Mutating a nanobody against a Bacillales methyltransferase domain-containing protein

The target is a methyltransferase domain-containing protein from Bacillales: MTTTNWQRQDVTQHYLEQVRGGIPFGVEQVKMTLQLINHFTPNPKRVMDLGCGNGFLAEILLKAYPEASALLIDHSEPMIQVAREYMSDYSNRCEIIQGDFSHSILKYVEPNSIDCIVSGFAIHHLTHEKKKALYREIHDVLVDGGIFINIEHTASATPAIEKLHDELFIDHLAFHNKRDRAAVATEYYNRPDKEDNILERVDIQVNWLREIGFQHSDCYFKWMELAVFGGVK

The starting binder is a nanobody, numbered sequentially along its chain: ELQLVESGGGLVQAGGSLTVSCAASGDRFSLLKVGWSRQAPGKERELVAEIQPDGTANYADTVKGRFTISRDNAKNTLYLQMNSLKPEDTAMYYCAAEQLYANIPVPHWGQGTQVTVSG

The predicted pose of the binder on its target:
Amino acid sequence: MTTTNWQRQDVTQHYLEQVRGGIPFGVEQVKMTLQLINHFTPNPKRVMDLGCGNGFLAEILLKAYPEASALLIDHSEPMIQVAREYMSDYSNRCEIIQGDFSHSILKYVEPNSIDCIVSGFAIHHLTHEKKKALYREIHDVLVDGGIFINIEHTASATPAIEKLHDELFIDHLAFHNKRDRAAVATEYYNRPDKEDNILERVDIQVNWLREIGFQHSDCYFKWMELAVFGGVK
Amino acid sequence: ELQLVESGGGLVQAGGSLTVSCAASGDRFSLLKVGWSRQAPGKERELVAEIQPDGTANYADTVKGRFTISRDNAKNTLYLQMNSLKPEDTAMYYCAAEQLYANIPVPHWGQGTQVTVSG
């Protein structure tokens, strides 16, 4: 049975459009991630999702790379239960572990064993020292030629830019969810997860990756505080 | 795409009862945190009740003991049983669900169903 490229692109695009309701340019961020993998680490066999949440990114990777298996890690027991159900169609291709990546991932995975590591909106909860330590371990865990891609919330350079980011984000949410802007703004500014964020500028984090030894490290996509960045081992 | 459609609103006398429902389209309804919010004219939208995937429910103080939220995952349906209705319960009632993009909640909302309590 042959699936045409057009049919796969239409199905993928429709599935991803739900992301726009929560994240400006979320579809583009996922597409950039897949483009990077296809270019640097094509046909990955083992992928890893750090701070996996419900498994959304891992599911996308397993759909895109039929021969891949995935390791999913999240510290939240309730979230792990959600991920097991969310990923149930992939149970023979994924392992889901409750784990705390703020204290080392090397107890869950061996050095030089993973082709592609992704993370989505999880690493920004770590202190800057723990971010650097995690990036060093990510480098150790990747195979030669393996890729790390972080889809992430990063710091604005100034408070004035941060305010613009917030206003544009609110505009986006109100438009795509067809909601009153004032109500969305109230919810946005009262989000409890905003107080747990320890953001750093993407240019500083890319420099950390270069110092660790990642090649081709860059910010591959940026819209205000939202970025896709990473590097290749 | 997740879509939410409310129904069951209407006119009811004070002291009466009414059940509103929300039909969800999608095959992962059981994994969502879902709930009801309401908005009366000239007032801010307020959370009424929410229910977790594991069935744990939370209620606003103004409705505790009078309203019951429940879900039927086999039918992809959320319910709100409203008893001992008061005129101040008059509002547009909205169904809501949260779906995650990685670790970011993506809200989905219905168009609402009107509940009017007379007397």
């Amino acid at each position: 049975m042959t699936t045409t490229n057009w049919q796969r692109q239409d199905v993928t695009q429709h599935y991803l459009e739900q992301v726009r309701g929560g994240i400006p340019f979320g579809v583009e961020q996922v597409k950039m991630t897949l483009q990077l993998i296809n270019h640097f680490t094509p046909n990955p066999k083992r992928v890893m999702d750090l701070g996996c949440g419900n498994g959304f990114l891992a599911e996308i990777l397993l759909k895109a790379y039929p021969e891949a298996s995935a390791l999913l890690i999240d510290h939240s027991e309730p979230m792990i239960q959600v991920a097991r159900e969310y990923m149930s169609d992939y149970s023979n291709r994924c392992e889901i572990i409750q784990g705390d990546f703020s204290h080392s991932i090397l107890k869950y995975v061996e050095p030089n064993s993973i082709d592609c590591i992704v993370s989505g909106f999880a690493i920004h909860h770590l202190t800057h020292e723990k971010k650097k330590a995690l990036y060093r371990e990510i480098h150790d865990v990747l195979v030669d030629g393996g890729i790390f891609i972080n889809i992430e919330h990063t710091a604005s350079a100034t408070p004035a830019i941060e305010k613009l980011h917030d206003e544009l984000f609110i505009d986006h949410l109100a438009f795509h969810n067809k909601r009153d802007r004032a109500a969305v703004a109230t919810e946005y500014y009262n989000r409890p997860d905003k107080e747990d964020n320890i953001l750093e500028r993407v240019d500083i984090q890319v420099n950390w990756l270069r110092e660790i030894g990642f090649q081709h490290s860059d910010c591959y996509f940026k819209w205000m505080e939202l970025a896709v960045f990473g590097g290749v081992k | 795409e997740l879509q939410l459609v409310e129904s069951g609103g209407g006119l009811v006398q004070a002291g009466g009862s009414l059940t509103v429902s929300c039909a969800a389209s999608g095959d992962r309804f059981s994994l969502l945190k879902v709930g009801w919010s309401r908005q009366a004219p000239g007032k801010e939208r307020e959370l009424v009740a929410e229910i977790q995937p594991d069935g744990t429910a939370n209620y606003a103080d103004t409705v505790k003991g009078r309203f019951t939220i429940s879900r039927d995952n086999a039918k992809n349906t959320l319910y709100l049983q409203m008893n001992s209705l008061k005129p101040e319960d008059t509002a547009m009632y909205y169904c809501a669900a949260e779906q995650l993009y990685a670790n970011i909640p993506v809200p989905h909302w219905g168009q609402g169903t009107q509940v009017t309590v007379s007397g």

All structures and effects described here are model predictions, untested by experiment.

The first mutant carries L31→F in CDR1, where the leucine rests against target E85 and Y86. This variant is predicted to lose affinity, so the starting design remains the parent, the best design so far. The mutant cannot be placed reliably on the target, so its contacts offer no explanation.

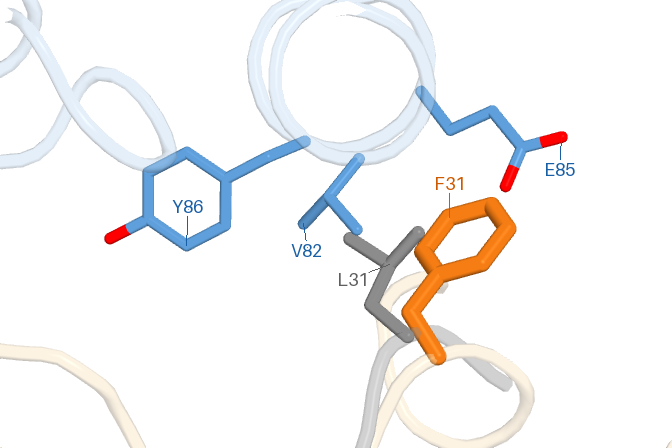
L31→F beside target V82, E85 and Y86, with the old side chain gray, the new one orange and target residues blue. The close-ups each come from a single predicted structure, whose polar contacts are dashed; the text goes by what most predictions agree on, which may be fewer bonds.

The next mutant combines L31→I with Y101→W and V106→Y in CDR3. In the parent, Y101 touches target V19, I23, V30, F56 and F121, and V106 lies over target G21 and G22. The combination is predicted to be unfavorable for binding and is dropped. No dependable pose emerges; the larger rings may crowd the site, but no single mutation can be blamed.

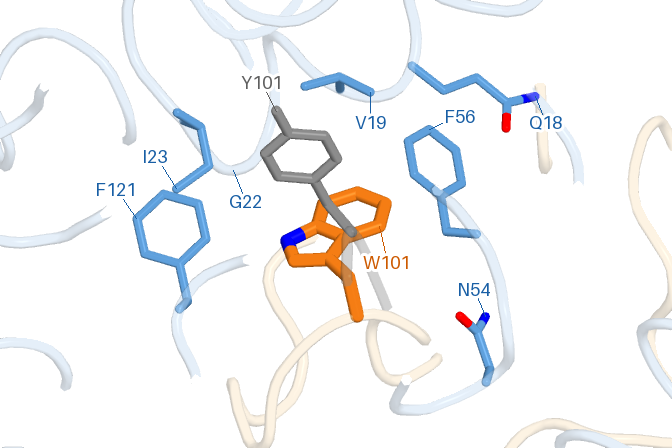
Y101→W overlaid on the parent's pose, near target V19, I23, F56 and F121.

L31→I is now paired with N103→F and P107→A. Binder N103 hydrogen-bonds to the backbone of target G51 and G120, while P107 only grazes target G21 and N177. With these mutations the complex is expected to form less readily, and the parent stays. The pose is uncertain, but a phenylalanine side chain cannot make asparagine's hydrogen bonds, which may contribute.

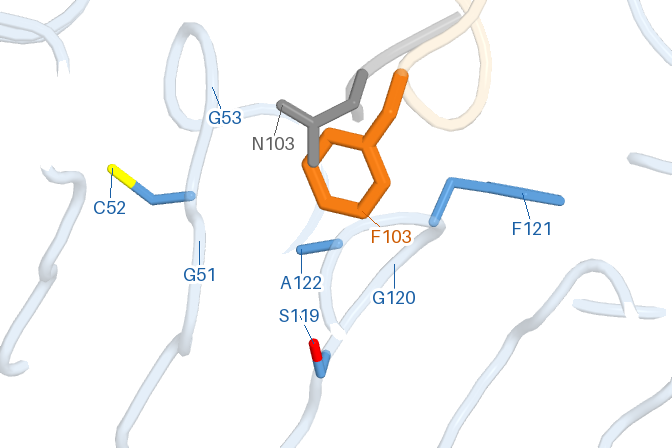
N103→F overlaid on the parent's pose, near target G51, G120 and F121.

L31→H, Y101→M and N103→V replace the leucine beside target Y86, the tyrosine against target F56 and the asparagine bonded to the target's backbone. Once they are made, the binder is predicted to grip more loosely than the parent, and none is kept. Again the placement is unresolved, though valine also lacks the amide needed for those bonds.

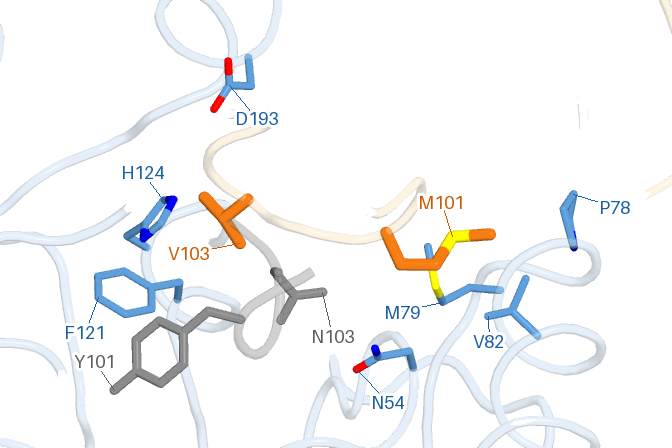
Y101→M and N103→V overlaid on the parent's pose, with target N54, M79 and F121.

Another mutant joins L31→E with I104→A and V106→P. Binder I104 sits against target I23 and F121, and V106 covers the target's glycine pair, G21 and G22. The variant loses predicted affinity and is set aside. Without a trustworthy pose, we can only suggest that glutamate is repelled by target E85, that alanine gives up hydrophobic contact, or that proline distorts the loop.

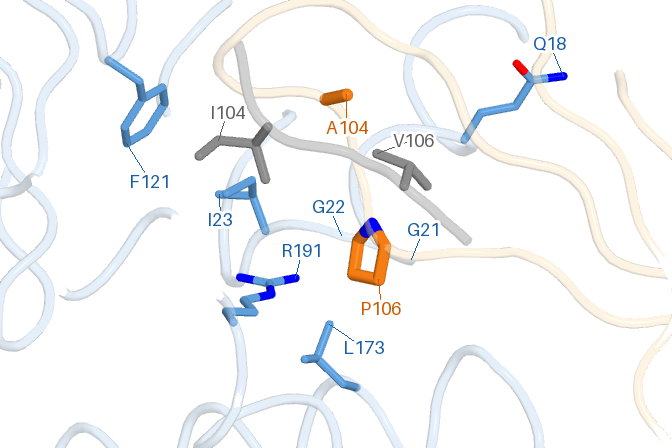
V106→P and I104→A overlaid on the parent's pose, near target G21, G22, I23 and F121.

R28→H changes a CDR1 arginine that forms a salt bridge with target E59 and both hydrogen-bonds to and leans on target Y86. The mutation is computed to be unfavorable for binding, so arginine stays. The mutant's position is unclear, but a short, mostly uncharged histidine is unlikely to preserve the salt bridge.

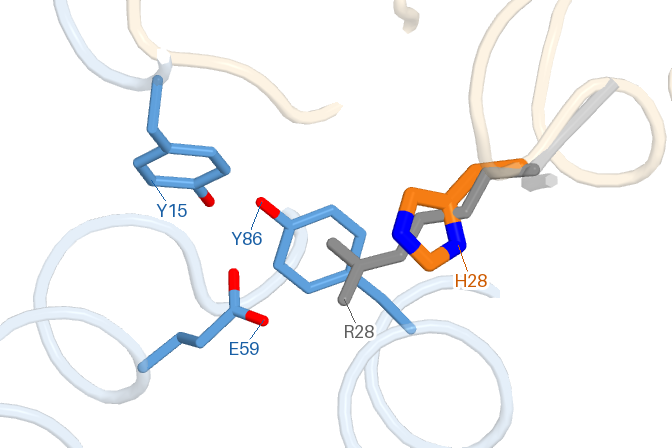
R28→H overlaid on the parent's pose, near target Y15, E59 and Y86.

A102→M lengthens a small CDR3 side chain that touches target L57 and G120. With this mutation the complex is predicted to form far more readily, and the mutant becomes the parent. M102 reaches target V30, F56, L57, F121 and I151, apparently filling a hydrophobic pocket that alanine leaves largely empty. Its neighbors adjust: binder L100 gains a backbone hydrogen bond to target N54, and Y101 trades target I23, V30 and F121 for Q18.

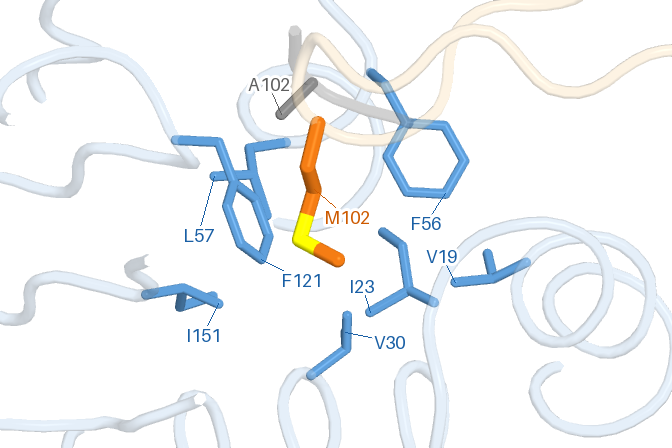
A102→M among target V30, F56, L57, F121 and I151.

Y101→L replaces a tyrosine that now hydrogen-bonds to target Q18 and contacts target Q18, V19 and F56. The modelled binder grips about as tightly as the parent, which is retained. Leucine touches the same residues without the hydrogen bond, suggesting that nonpolar contact is enough here.

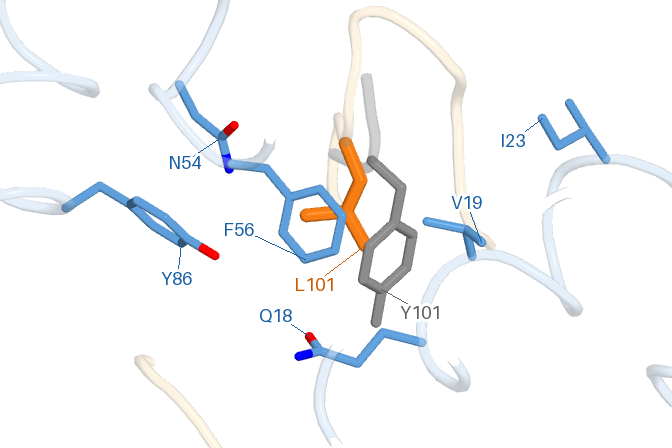
Y101→L beside target Q18, V19 and F56.

Y101→L returns with Q52→E and V106→L. Binder Q52, in CDR2, has no stable contact with the target, and V106 lies on the glycine pair. This variant gains predicted affinity, and all three mutations are carried forward. Both leucines keep their predecessors' packing partners, and E52 remains unengaged. Elsewhere, binder P53 meets target V82, P105 meets target R191, and framework W109 hydrogen-bonds to target E187. Since Y101→L alone is neutral, the gain probably involves the other mutations. L106 may cover the flat glycine surface better, but its effect is not isolated.

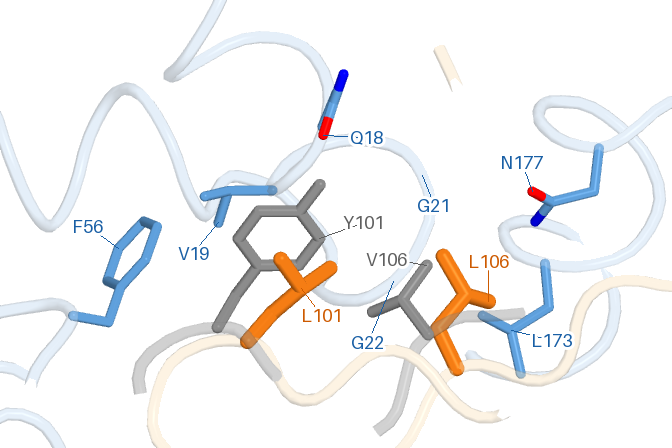
Y101→L and V106→L with target Q18, V19, G21, G22 and F56.

I104→Q and L106→I alter the side chains facing target I23 and F121 and the glycine pair, respectively. Together they are predicted to be unfavorable for binding, and the parent stands. Both positions keep their partners, and I106 adds target V19, but binder M102 loses target I151, P53 loses target V82, and W109 loses its hydrogen bond. A polar amide may suit this oily patch poorly, or the different branching at 106 may shift the loop.

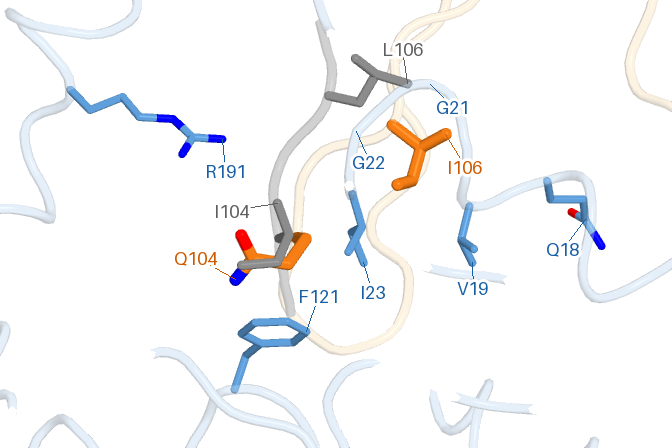
L106→I and I104→Q near target V19, G21, G22, I23 and F121.

P53→M and A57→I both fall in CDR2, where the proline touches target V82 and the alanine has no lasting partner. The complex is expected to form more readily, and this mutant becomes the parent. M53 lies against target M79, I57 makes no persistent contact, and binder L31 loses a contact with target V82. Packing between the two flexible, nonpolar methionines is a plausible reason, though an indirect effect of I57 cannot be excluded.

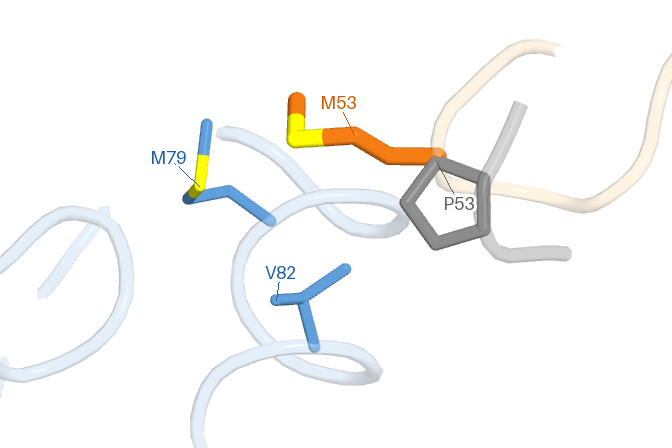
P53→M beside target M79 and V82.

R28→V puts a small nonpolar side chain in place of the arginine that engages target E59 and Y86. The binder is predicted to grip far more loosely than the parent, and the mutation is discarded. Valine finds no steady partner, and binder L31 also leaves target E85 and Y86. New packing by binder M53 and L100 evidently does not compensate, which suggests that the arginine anchors CDR1.

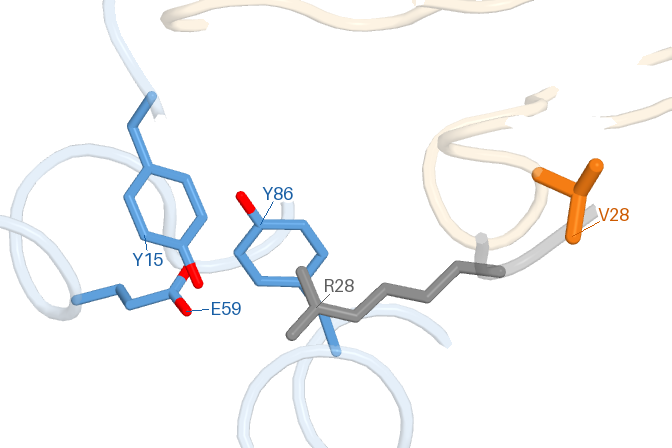
R28→V with target Y15, E59 and Y86.

L31→W, D54→S and P105→A span all three CDRs. In the parent, L31 rests on target E85 and Y86, D54 brushes target P78, and P105 touches target R191. The variant loses affinity in the prediction and is not kept. S54 still brushes the same residue, but neither W31 nor A105 holds a contact, and hydrogen bonds from binder R28 to target Y86 and from binder L100 to target N54 disappear. Tryptophan may be too bulky here, as phenylalanine may be, although the other mutations could share responsibility.

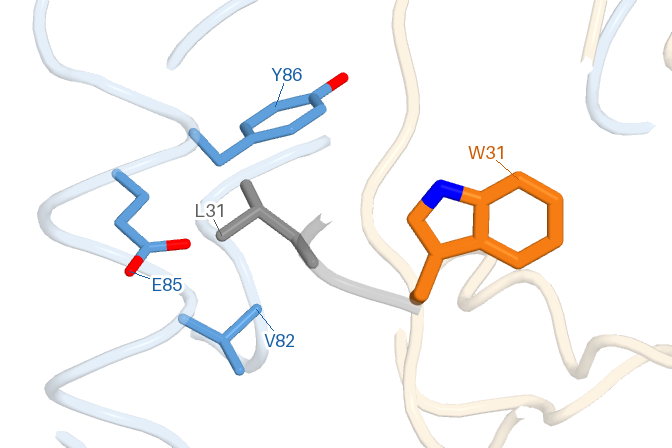
L31→W with target V82, E85 and Y86.

R28→N offers a neutral amide where arginine pairs with target E59 and Y86. It is predicted to be unfavorable for binding, and the parent is unchanged. Asparagine still touches target Y86 but makes neither the salt bridge nor the hydrogen bond. That remaining contact may explain why the loss is smaller than with valine.

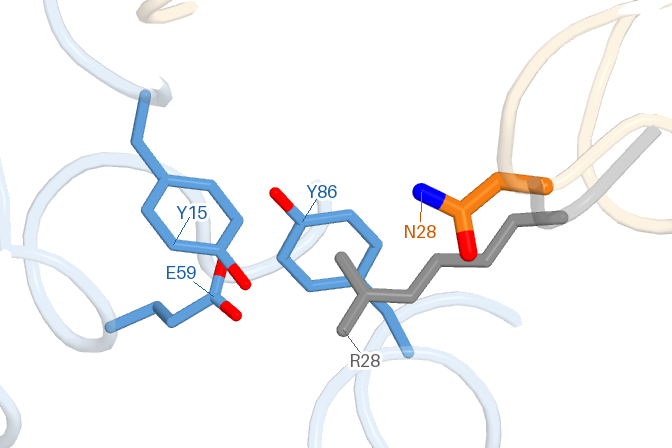
R28→N with target Y15, E59 and Y86.

I104→M exchanges the branched side chain against target I23 and F121 for a longer, unbranched one. The modelled complex forms less readily, so isoleucine stays. Methionine keeps both partners and adds target F169, while binder W109 loses its hydrogen bond to target E187. Extra contact is thus no guarantee of improvement; isoleucine's stiffer shape may position the loop better.

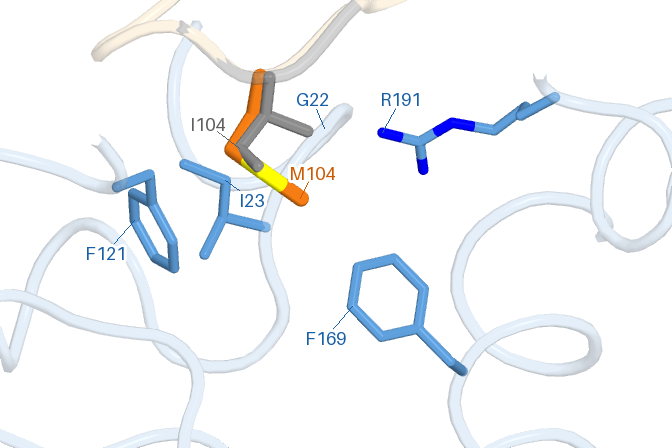
I104→M near target I23, F121 and F169.

R28→Q, I104→V and L106→M change the arginine bridging to target E59, the isoleucine on target I23 and F121, and the leucine over the glycine pair. The binder is expected to grip far more loosely than the parent, and all three are dropped. Q28 retains only packing against target Y86. V104 adds target G22, and M106 leaves target G21 while gaining V19 and I23. Binder M102 loses target I151, and W109 loses its hydrogen bond. The missing salt bridge probably contributes, perhaps compounded by a shifted CDR3.

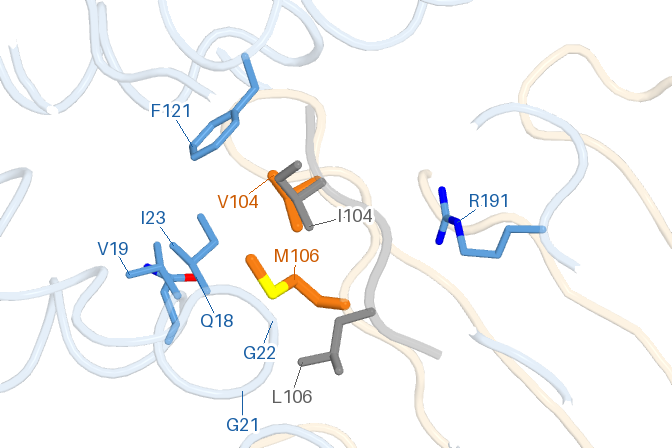
L106→M and I104→V near target V19, G21, G22, I23 and F121.

S30→R comes with M102→I and L106→I. Binder S30 has no regular partner, M102 occupies the hydrophobic pocket, and L106 covers the glycines. The variant is predicted to lose affinity, and the parent is kept. R30 forms a salt bridge with target E85, and I106 stays on the glycines. I102 keeps target F56 and F121 but exchanges V30, L57 and I151 for V19, I23 and G120. Poorer filling of the pocket may outweigh the new salt bridge, though these mutations are not tested separately.

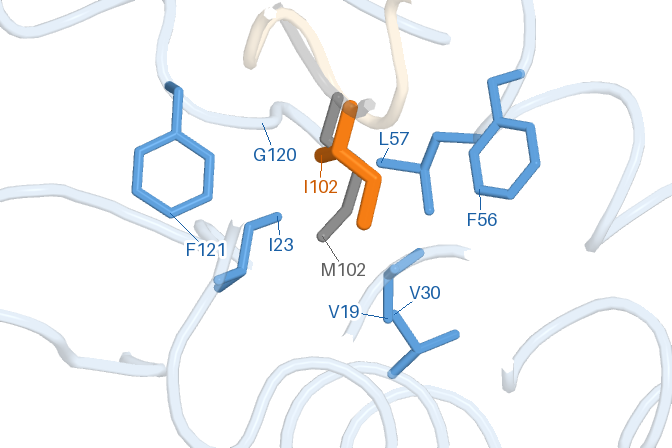
M102→I among target V19, I23, V30, F56, L57 and F121.

The best design overall carries Q52→E, P53→M, A57→I, Y101→L, A102→M and V106→L. It is predicted to bind far better than the starting nanobody, with moderate confidence in the modelled interface. Its sequence is: ELQLVESGGGLVQAGGSLTVSCAASGDRFSLLKVGWSRQAPGKERELVAEIEMDGTINYADTVKGRFTISRDNAKNTLYLQMNSLKPEDTAMYYCAAEQLLMNIPLPHWGQGTQVTVSG

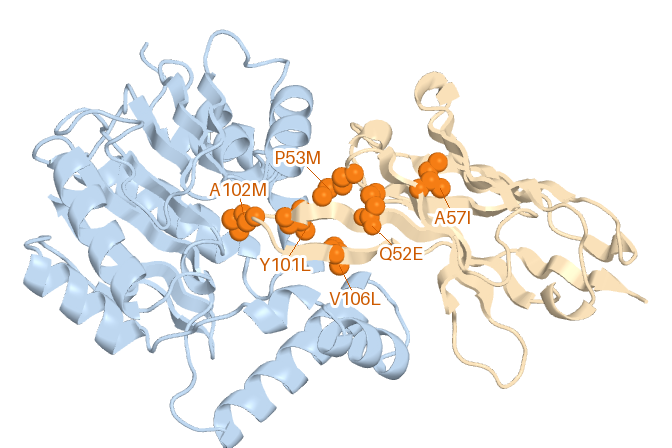
The final complex, with the target pale blue, the binder pale orange and side chains that differ from the start shown as orange spheres.

Against this target, the predictions favor a largely hydrophobic CDR3 supported by a charged anchor in CDR1. The clearest preferences are methionine at binder position 102, reaching the pocket lined by target V30, F56, L57, F121 and I151, and arginine at 28, engaging target E59 and Y86. Isoleucine is preferred at 104, against target I23 and F121, while 101 accepts leucine or tyrosine. Support for leucine at 106 over the target's glycines, methionine at 53 against target M79, and asparagine at 103 bonded to the target's backbone comes only from combined mutations.

The predictions disfavor shortening or neutralizing binder R28, replacing L31 with a large aromatic, and putting a short side chain at 102. Less certainly, they also disfavor a branched side chain at 102, a nonpolar one at 103, and a smaller or polar one at 104.